Side-chain swaps in a minibinder against sea star profilin

The target was profilin from a sea star (Asteroidea): MSWDAYKDSLDGYYCAEIQRRGEKGSSQLTHVGIFGLADGNPWMSTNKPWSITASAGDIKNIVSSFTQAQNPLGATGIKLGSMKFMYLRSDDTTVFGKKKGIGSICIYKSKTALLIVIASESAQAGDLNNATIKLGDYLTGNGM

The starting design was an 86-residue minibinder: NRRLEERDLAGNRAMLRRAFEASPEAGREYRKELIEAYEELVKDAEERLKKEKEGSEEAEKIRRQLERYKNTLEELKKIAEEYEKQ

Predicted starting complex, target first:
Amino acid sequence: MSWDAYKDSLDGYYCAEIQRRGEKGSSQLTHVGIFGLADGNPWMSTNKPWSITASAGDIKNIVSSFTQAQNPLGATGIKLGSMKFMYLRSDDTTVFGKKKGIGSICIYKSKTALLIVIASESAQAGDLNNATIKLGDYLTGNGM
Amino acid sequence: NRRLEERDLAGNRAMLRRAFEASPEAGREYRKELIEAYEELVKDAEERLKKEKEGSEEAEKIRRQLERYKNTLEELKKIAEEYEKQ
């Protein structure tokens, strides 16, 4: 089982959230990435249509924001390569942001990995966030 | 819950301030997007709460998140009003 298989898992979690709300629809997840906390290196493929292109520096900046009393992403935005999302809210485990013209982003920090999930502008925040957290909690429960 | 609200608000306030310092137009556009984004968060949480069993653990989690978003939205509107008077 490759790390890329988690893209399908997230699509399934997202669709389950839509169905829980009594709605119909396909996954609105457009990009997915899993990165190592220590080095910022990608664990998923970097050459898929859904791949996230981000420097290790971008990833490390996001990781370091979780250890600060005030999350600095509010002042700098959430930068991932050519994409920059408006920070909206965070807690000890997650960050959520939005960018007009792209969509929304949910980031989950596990023990060893940073999970990043981006959805289109048509996605509802709860569907994206819950799908992301479900995978993040699964990874955490497996020691990652 | 108040710690998380203050965290969210501090970040949003800093960026809103920077946008208005850049120009009134940049400030107004950022404010509009930020308030609209939080209104969406509130609506989404309200919609999800309707689907949960009253008194369940999941309903309680959503209620806390909804309170957080509503309080932040109210504060963001107050900040935006202050900038409109300058």

The site centred on the target strand carrying M86, Y87, L88, R89 and S90, with F96 and K98 alongside. Target G74 and A75 lay on one flank, and on the other were Q124 to D127 and a charged patch of E17, R20 and R21. Binder helix 1 ran from target D91 to A75, helix 2 crossed the strands toward the charged patch, and helix 3 reached R89.

All structures and changes in binding described here were computed, not measured. Each mutant was made from, and compared with, the best design up to that point, called the working design. Swaps always refer to binder positions.

L34P+A37L+L41Q was predicted to bind far more weakly. Binder L34, A37 and L41 had formed a nonpolar stripe on helix 2, lying against target M86, L88 and F96 respectively. The mutant could not be placed reliably, so its contacts were unknown. Proline may have disrupted the helix, leucine may have crowded the interface, or glutamine may have suited the aromatic ring poorly.

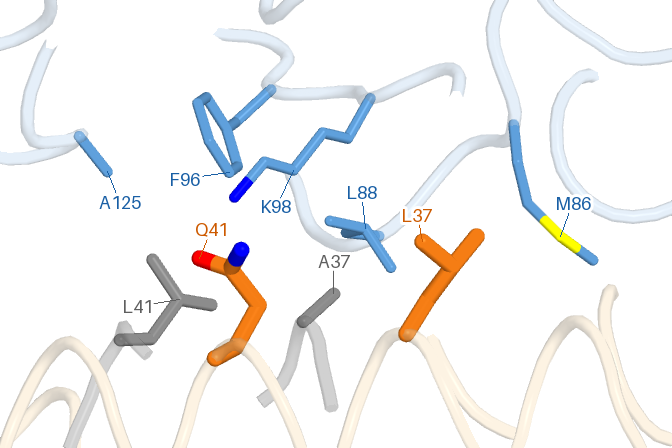
A37L and L41Q near target M86, L88 and F96, with old side chains gray, new ones orange and target residues blue. These views use one predicted model apiece and draw its polar contacts as dashes; the text follows the consensus of the predictions, so the two can differ.

A10P+E52F left predicted affinity about the same and was not kept. Proline rested on target Q70 as alanine had, while phenylalanine lay against target R20 and R21, where glutamate had only grazed R20. Hydrogen bonds elsewhere came and went, with no evident net benefit.

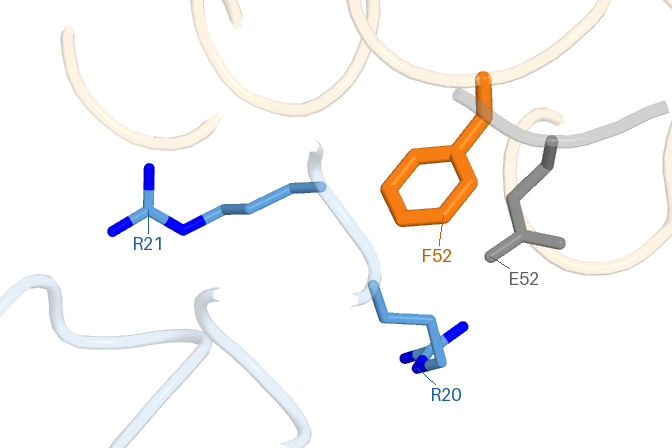
E52F beside target R20 and R21.

M15Q was expected to enhance affinity, and it became the working design. Both side chains sat on helix 1 against target G74 and A75, so the immediate contacts did not explain the gain. Later models of designs carrying Q15 showed it hydrogen bonding to the backbone of target G74 and Y87, suggesting that an amide could satisfy polar groups that methionine merely covered.

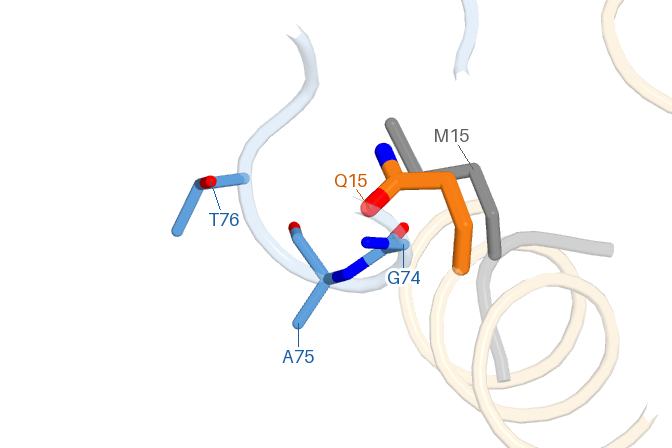
M15Q beside target G74, A75 and T76.

With E33L+D44E+Y69D, the modelled interaction got stronger, and all three swaps were carried forward. Leucine settled onto target M86, which glutamate had hardly reached. Binder E44, a methylene longer than aspartate, kept the hydrogen bond to the backbone of target A125 and added one to G126, at the start of a helix, where a carboxylate is often welcome. Binder D69 formed a salt bridge with target R89. Each change made chemical sense, but their shares could not be separated.

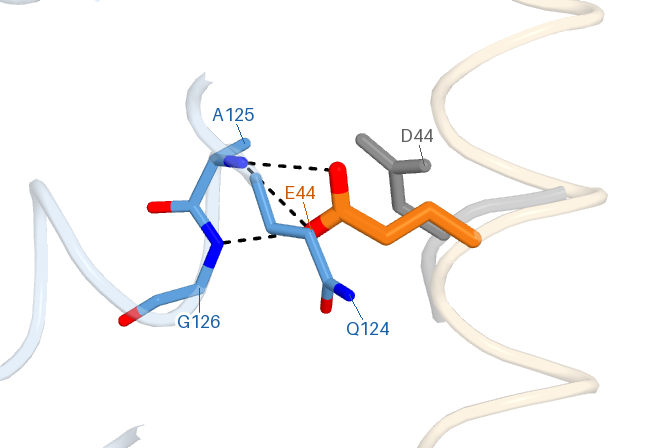
D44E beside target Q124, A125 and G126.

Q15M+A37Q was expected to reduce affinity. Methionine touched target G74, A75 and T76 but gave up glutamine's backbone hydrogen bonds, while binder Q37 stayed on target L88 and reached K98. Reversing the earlier gain at position 15 could have been enough to cause the loss, leaving the effect of Q37 uncertain.

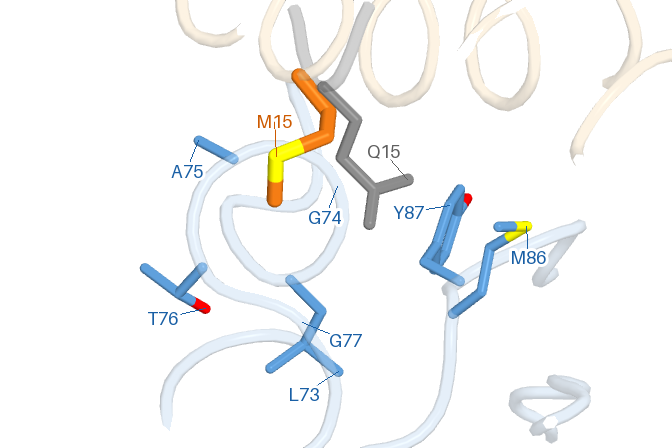
Q15M among target G74, A75, T76 and Y87.

The modelled interaction became much weaker with A37S+E58L+R68Y. Serine still lay on target L88. On helix 3, however, L58 lost glutamate's salt bridge to target R20 and hydrogen bond to N130, and Y68 made no lasting contact where arginine had met target R89 and the S90 backbone. Losing these polar links seemed the likelier cause.

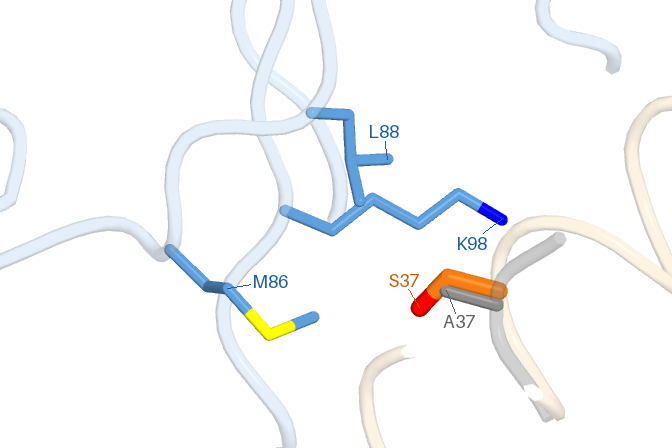
A37S near target M86, L88 and K98.

D8E+L34K+K51R made little difference to predicted binding, and the working design stood. Binder E8 stayed against target R89 but lost aspartate's hydrogen bonds to target Y87 and S90. Binder K34 still lay on target M86, presumably through its aliphatic stem, and bonded to the Y87 backbone. Binder R51 preserved the salt bridge to target E23. Gains and losses may have cancelled.

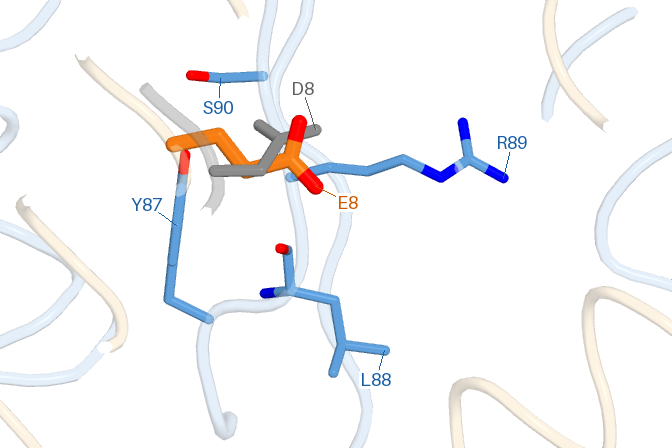
D8E beside target Y87, R89 and S90.

Q15M+R48E was predicted to bind more weakly. Position 15 again lost its backbone hydrogen bonds. Binder R48 had paired with target E17 and D127 and hydrogen bonded to Q124, whereas glutamate lost those links and put a negative charge near D127. That spot appeared to suit a positive side chain despite nearby target R20 and R21, although Q15M confounded the comparison.

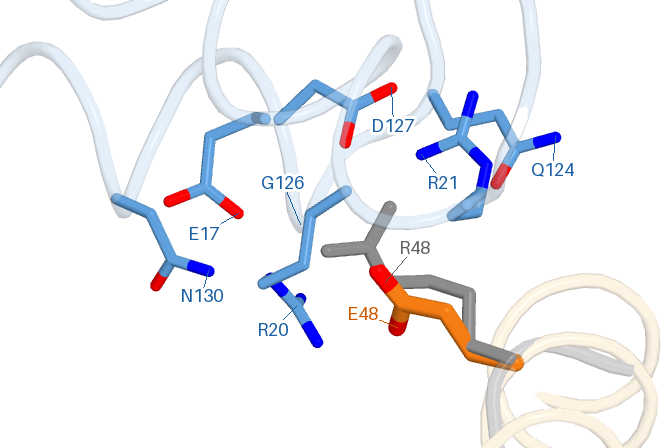
R48E among target E17, R20, R21, Q124 and D127.

For G11A+A37S+D69N, the modelled interaction was essentially unchanged, and none of the swaps was retained. Alanine added contact with target Y87, serine remained on L88, and asparagine replaced the salt bridge to R89 with a hydrogen bond. A charge at binder position 69 therefore seemed dispensable. Tolerance of A37S here also pointed toward the helix 3 swaps as the trouble in A37S+E58L+R68Y.

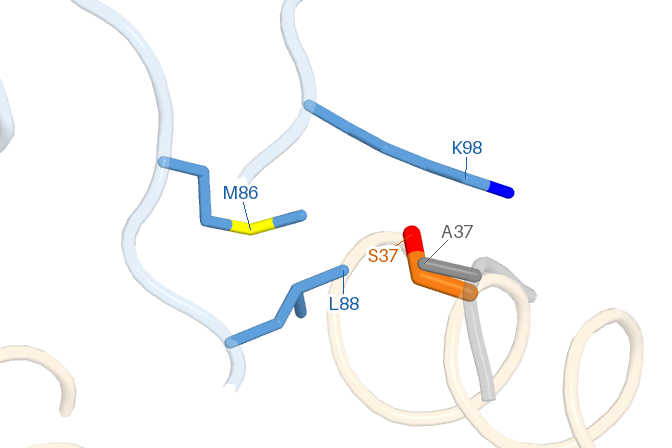
A37S with target M86, L88 and K98 around it.

Q15M+Y30M+D69Y weakened the modelled interaction. Binder M15 touched target G74, M86 and Y87 without hydrogen bonding, and M30 took over tyrosine's contact with target M86. Binder Y69 made a hydrogen bond to target R89 in place of the salt bridge. Since a neutral residue at 69 had just been tolerated, Q15M was the best-supported suspect.

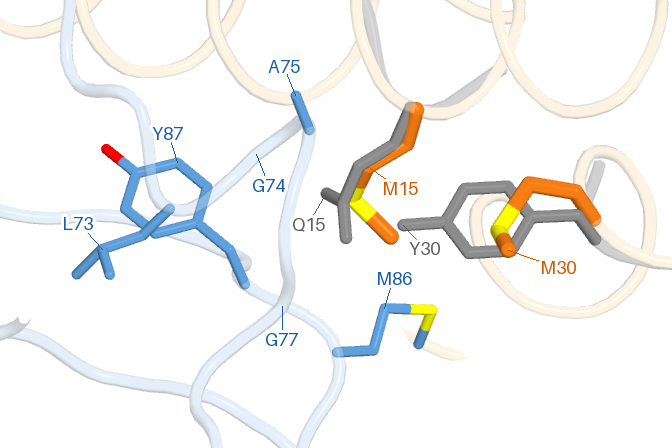
Q15M and Y30M near target G74, A75, M86 and Y87.

A10R was predicted to bind about as tightly as the working design and was set aside. Arginine leaned on target Q70, which alanine had only brushed, but covering this loop residue at the rim apparently added little.

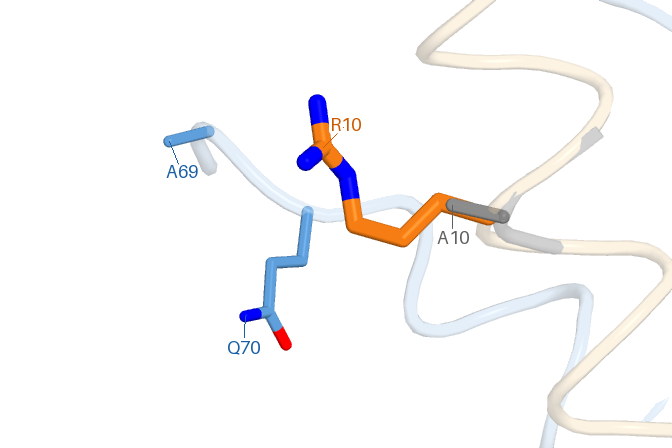
A10R beside target A69 and Q70.

L34V+E44P+D69S was expected to reduce affinity sharply. Valine kept the contact with target M86, and serine hydrogen bonded to R89 in place of the salt bridge. Proline still touched target Q124 but lost the bonds to the A125 and G126 backbone, and it may also have distorted helix 2. It was the most plausible cause, though it was not tested alone.

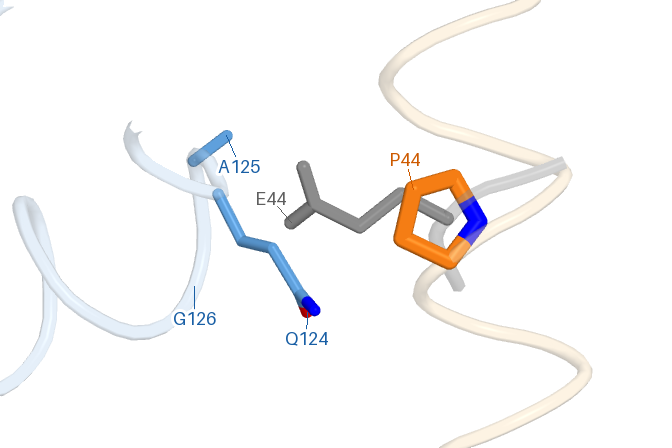
E44P beside target Q124, A125 and G126.

Predicted affinity held roughly steady with E52L+Q65L, which was not adopted. Binder L52 gave up a salt bridge to target R20, and L65 scarcely reached target R89, against which glutamine had rested. Neither original contact seemed essential, perhaps because exposed polar side chains are nearly as well satisfied by water.

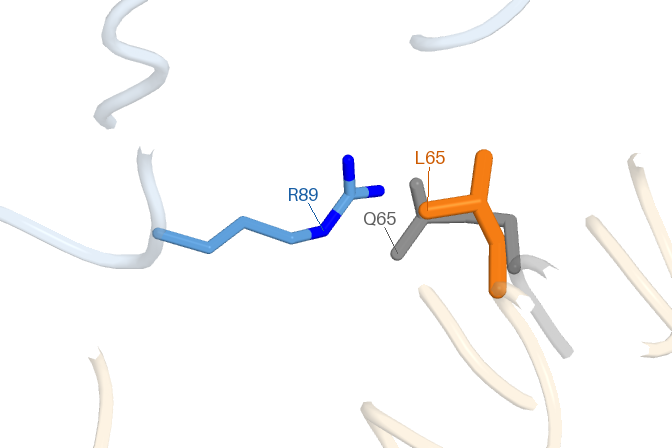
Q65L near target R89.

A10L brought no appreciable change in the modelled interaction and was also left behind. Leucine lay against target Q70, as proline and arginine had. Such different side chains faring alike suggested that binder position 10 had little influence.

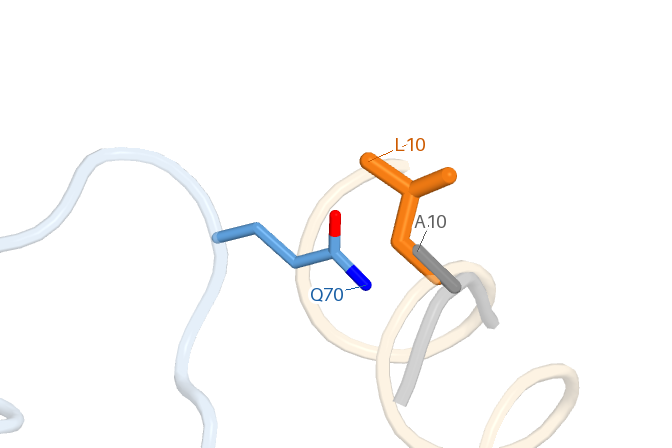
A10L beside target Q70.

R3E+Y38R was expected to leave affinity much as it was, so the working design did not change. Position 3 lost only a glancing contact with target D92. Binder R38 reproduced tyrosine's contact with target L88 and its hydrogen bond to that backbone, which may have made the positive charge near target R89 tolerable.

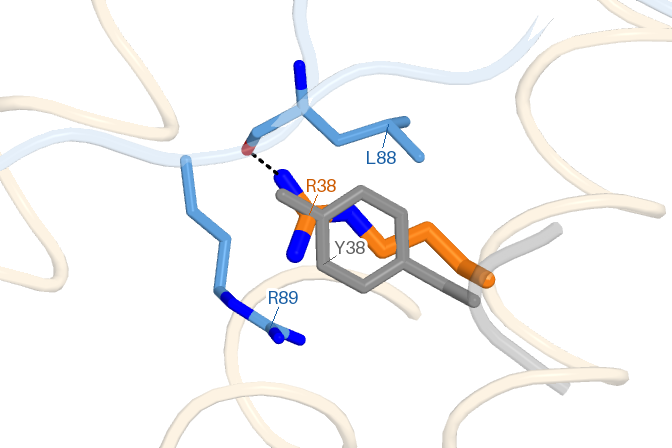
Y38R beside target L88 and R89.

Y30M+Y38F was predicted to bind more tightly and became the working design. Methionine stayed on target M86, and phenylalanine stayed on L88 despite losing the hydroxyl and its backbone hydrogen bond. Binder Q15 also gained contact with target M86 and Y87. A more nonpolar face may have fitted this patch better. Neither swap was isolated, and any benefit of Y30M in its earlier appearance could have been masked by its companions.

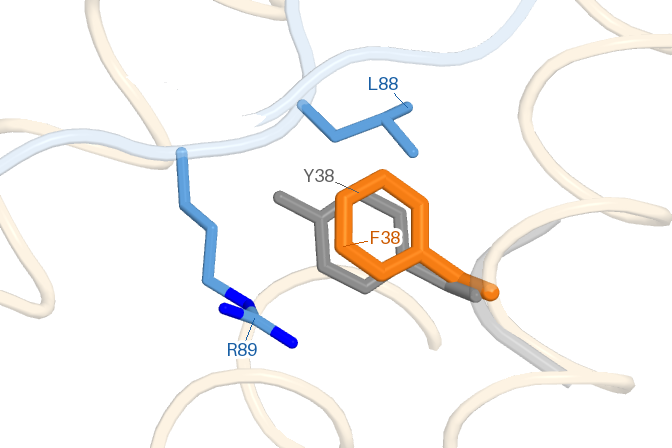
Y38F beside target L88 and R89.

With E21K, predicted binding stayed about level, and the swap was not taken up. Neither glutamate nor lysine at this helix 1 position made a persistent contact with the target, which probably explained the indifference to charge reversal.

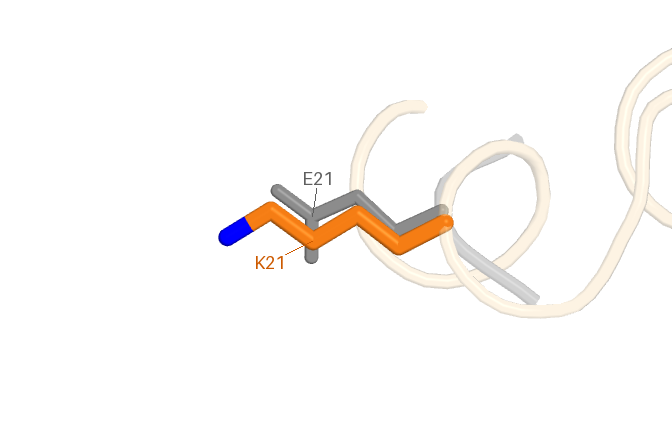
E21K on the binder, with no target residue close enough to be drawn.

A14D+Q15E+Q65R made the modelled interaction weaker. Binder D14 lost alanine's contact with target A75. Binder E15 only skimmed A75, giving up glutamine's contacts with target G74, M86 and Y87, and contacts shifted elsewhere along helix 1. Unlike an amide, a carboxylate cannot donate a hydrogen bond, and it is costly to bury. Binder R65 also replaced a hydrogen bond to target R89 with a close like charge, so any of the three could have contributed.

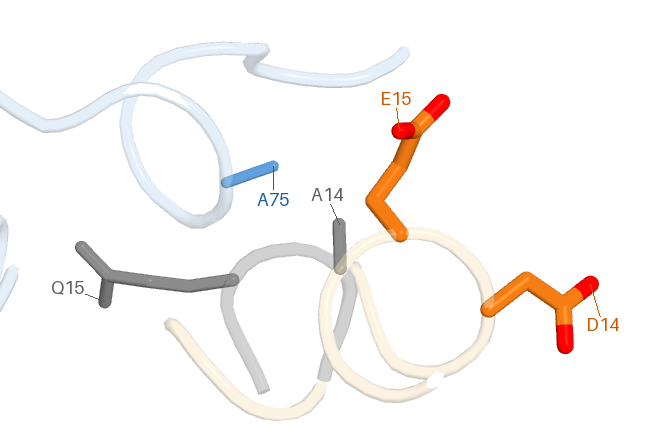
Q15E and A14D near target A75, with the old binder laid onto the new pose.

The best design overall carried M15Q+Y30M+E33L+Y38F+D44E+Y69D. Its interface was modelled with confidence, and it was predicted to bind far more tightly than the starting design.

Its sequence was: NRRLEERDLAGNRAQLRRAFEASPEAGREMRKLLIEAFEELVKEAEERLKKEKEGSEEAEKIRRQLERDKNTLEELKKIAEEYEKQ

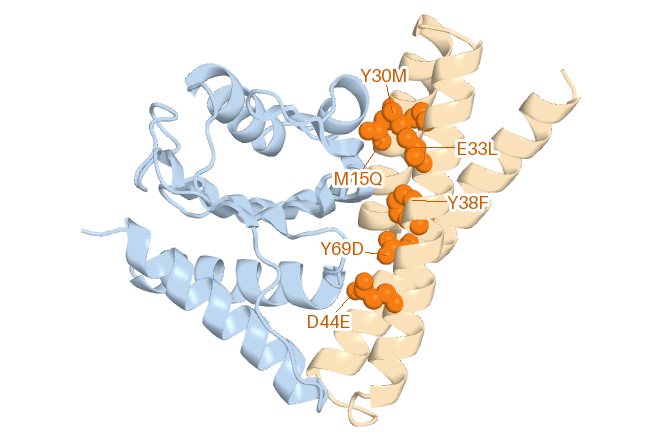
The whole final complex, with the target pale blue, the binder pale orange and side chains that differ from the start as orange spheres.

Taken together, the predictions favored an unbroken helix 2 with a largely nonpolar face: binder M30, L33 and L34 around target M86, A37 and F38 on target L88, and L41 on target F96. Beside that patch, the clearest single preference was glutamine at binder position 15, a neutral amide able to bond to the backbone of target G74 and Y87.

Around this core, the favored designs supplied polar partners, though the evidence came from combined swaps. Binder E44 met the backbone of target A125 and G126, binder R48 paired with target E17 and D127, binder E58 reached target R20 and N130, and binder R68 bonded to the target S90 backbone. Aspartate or asparagine at binder position 69 suited target R89. Binder positions 3, 10, 21 and 52 appeared permissive.

The predictions argued against combinations that put proline in helix 2, methionine at position 15, acidic residues at 14 and 15 or at 48, or hydrophobic replacements for the charged side chains at 58 and 68.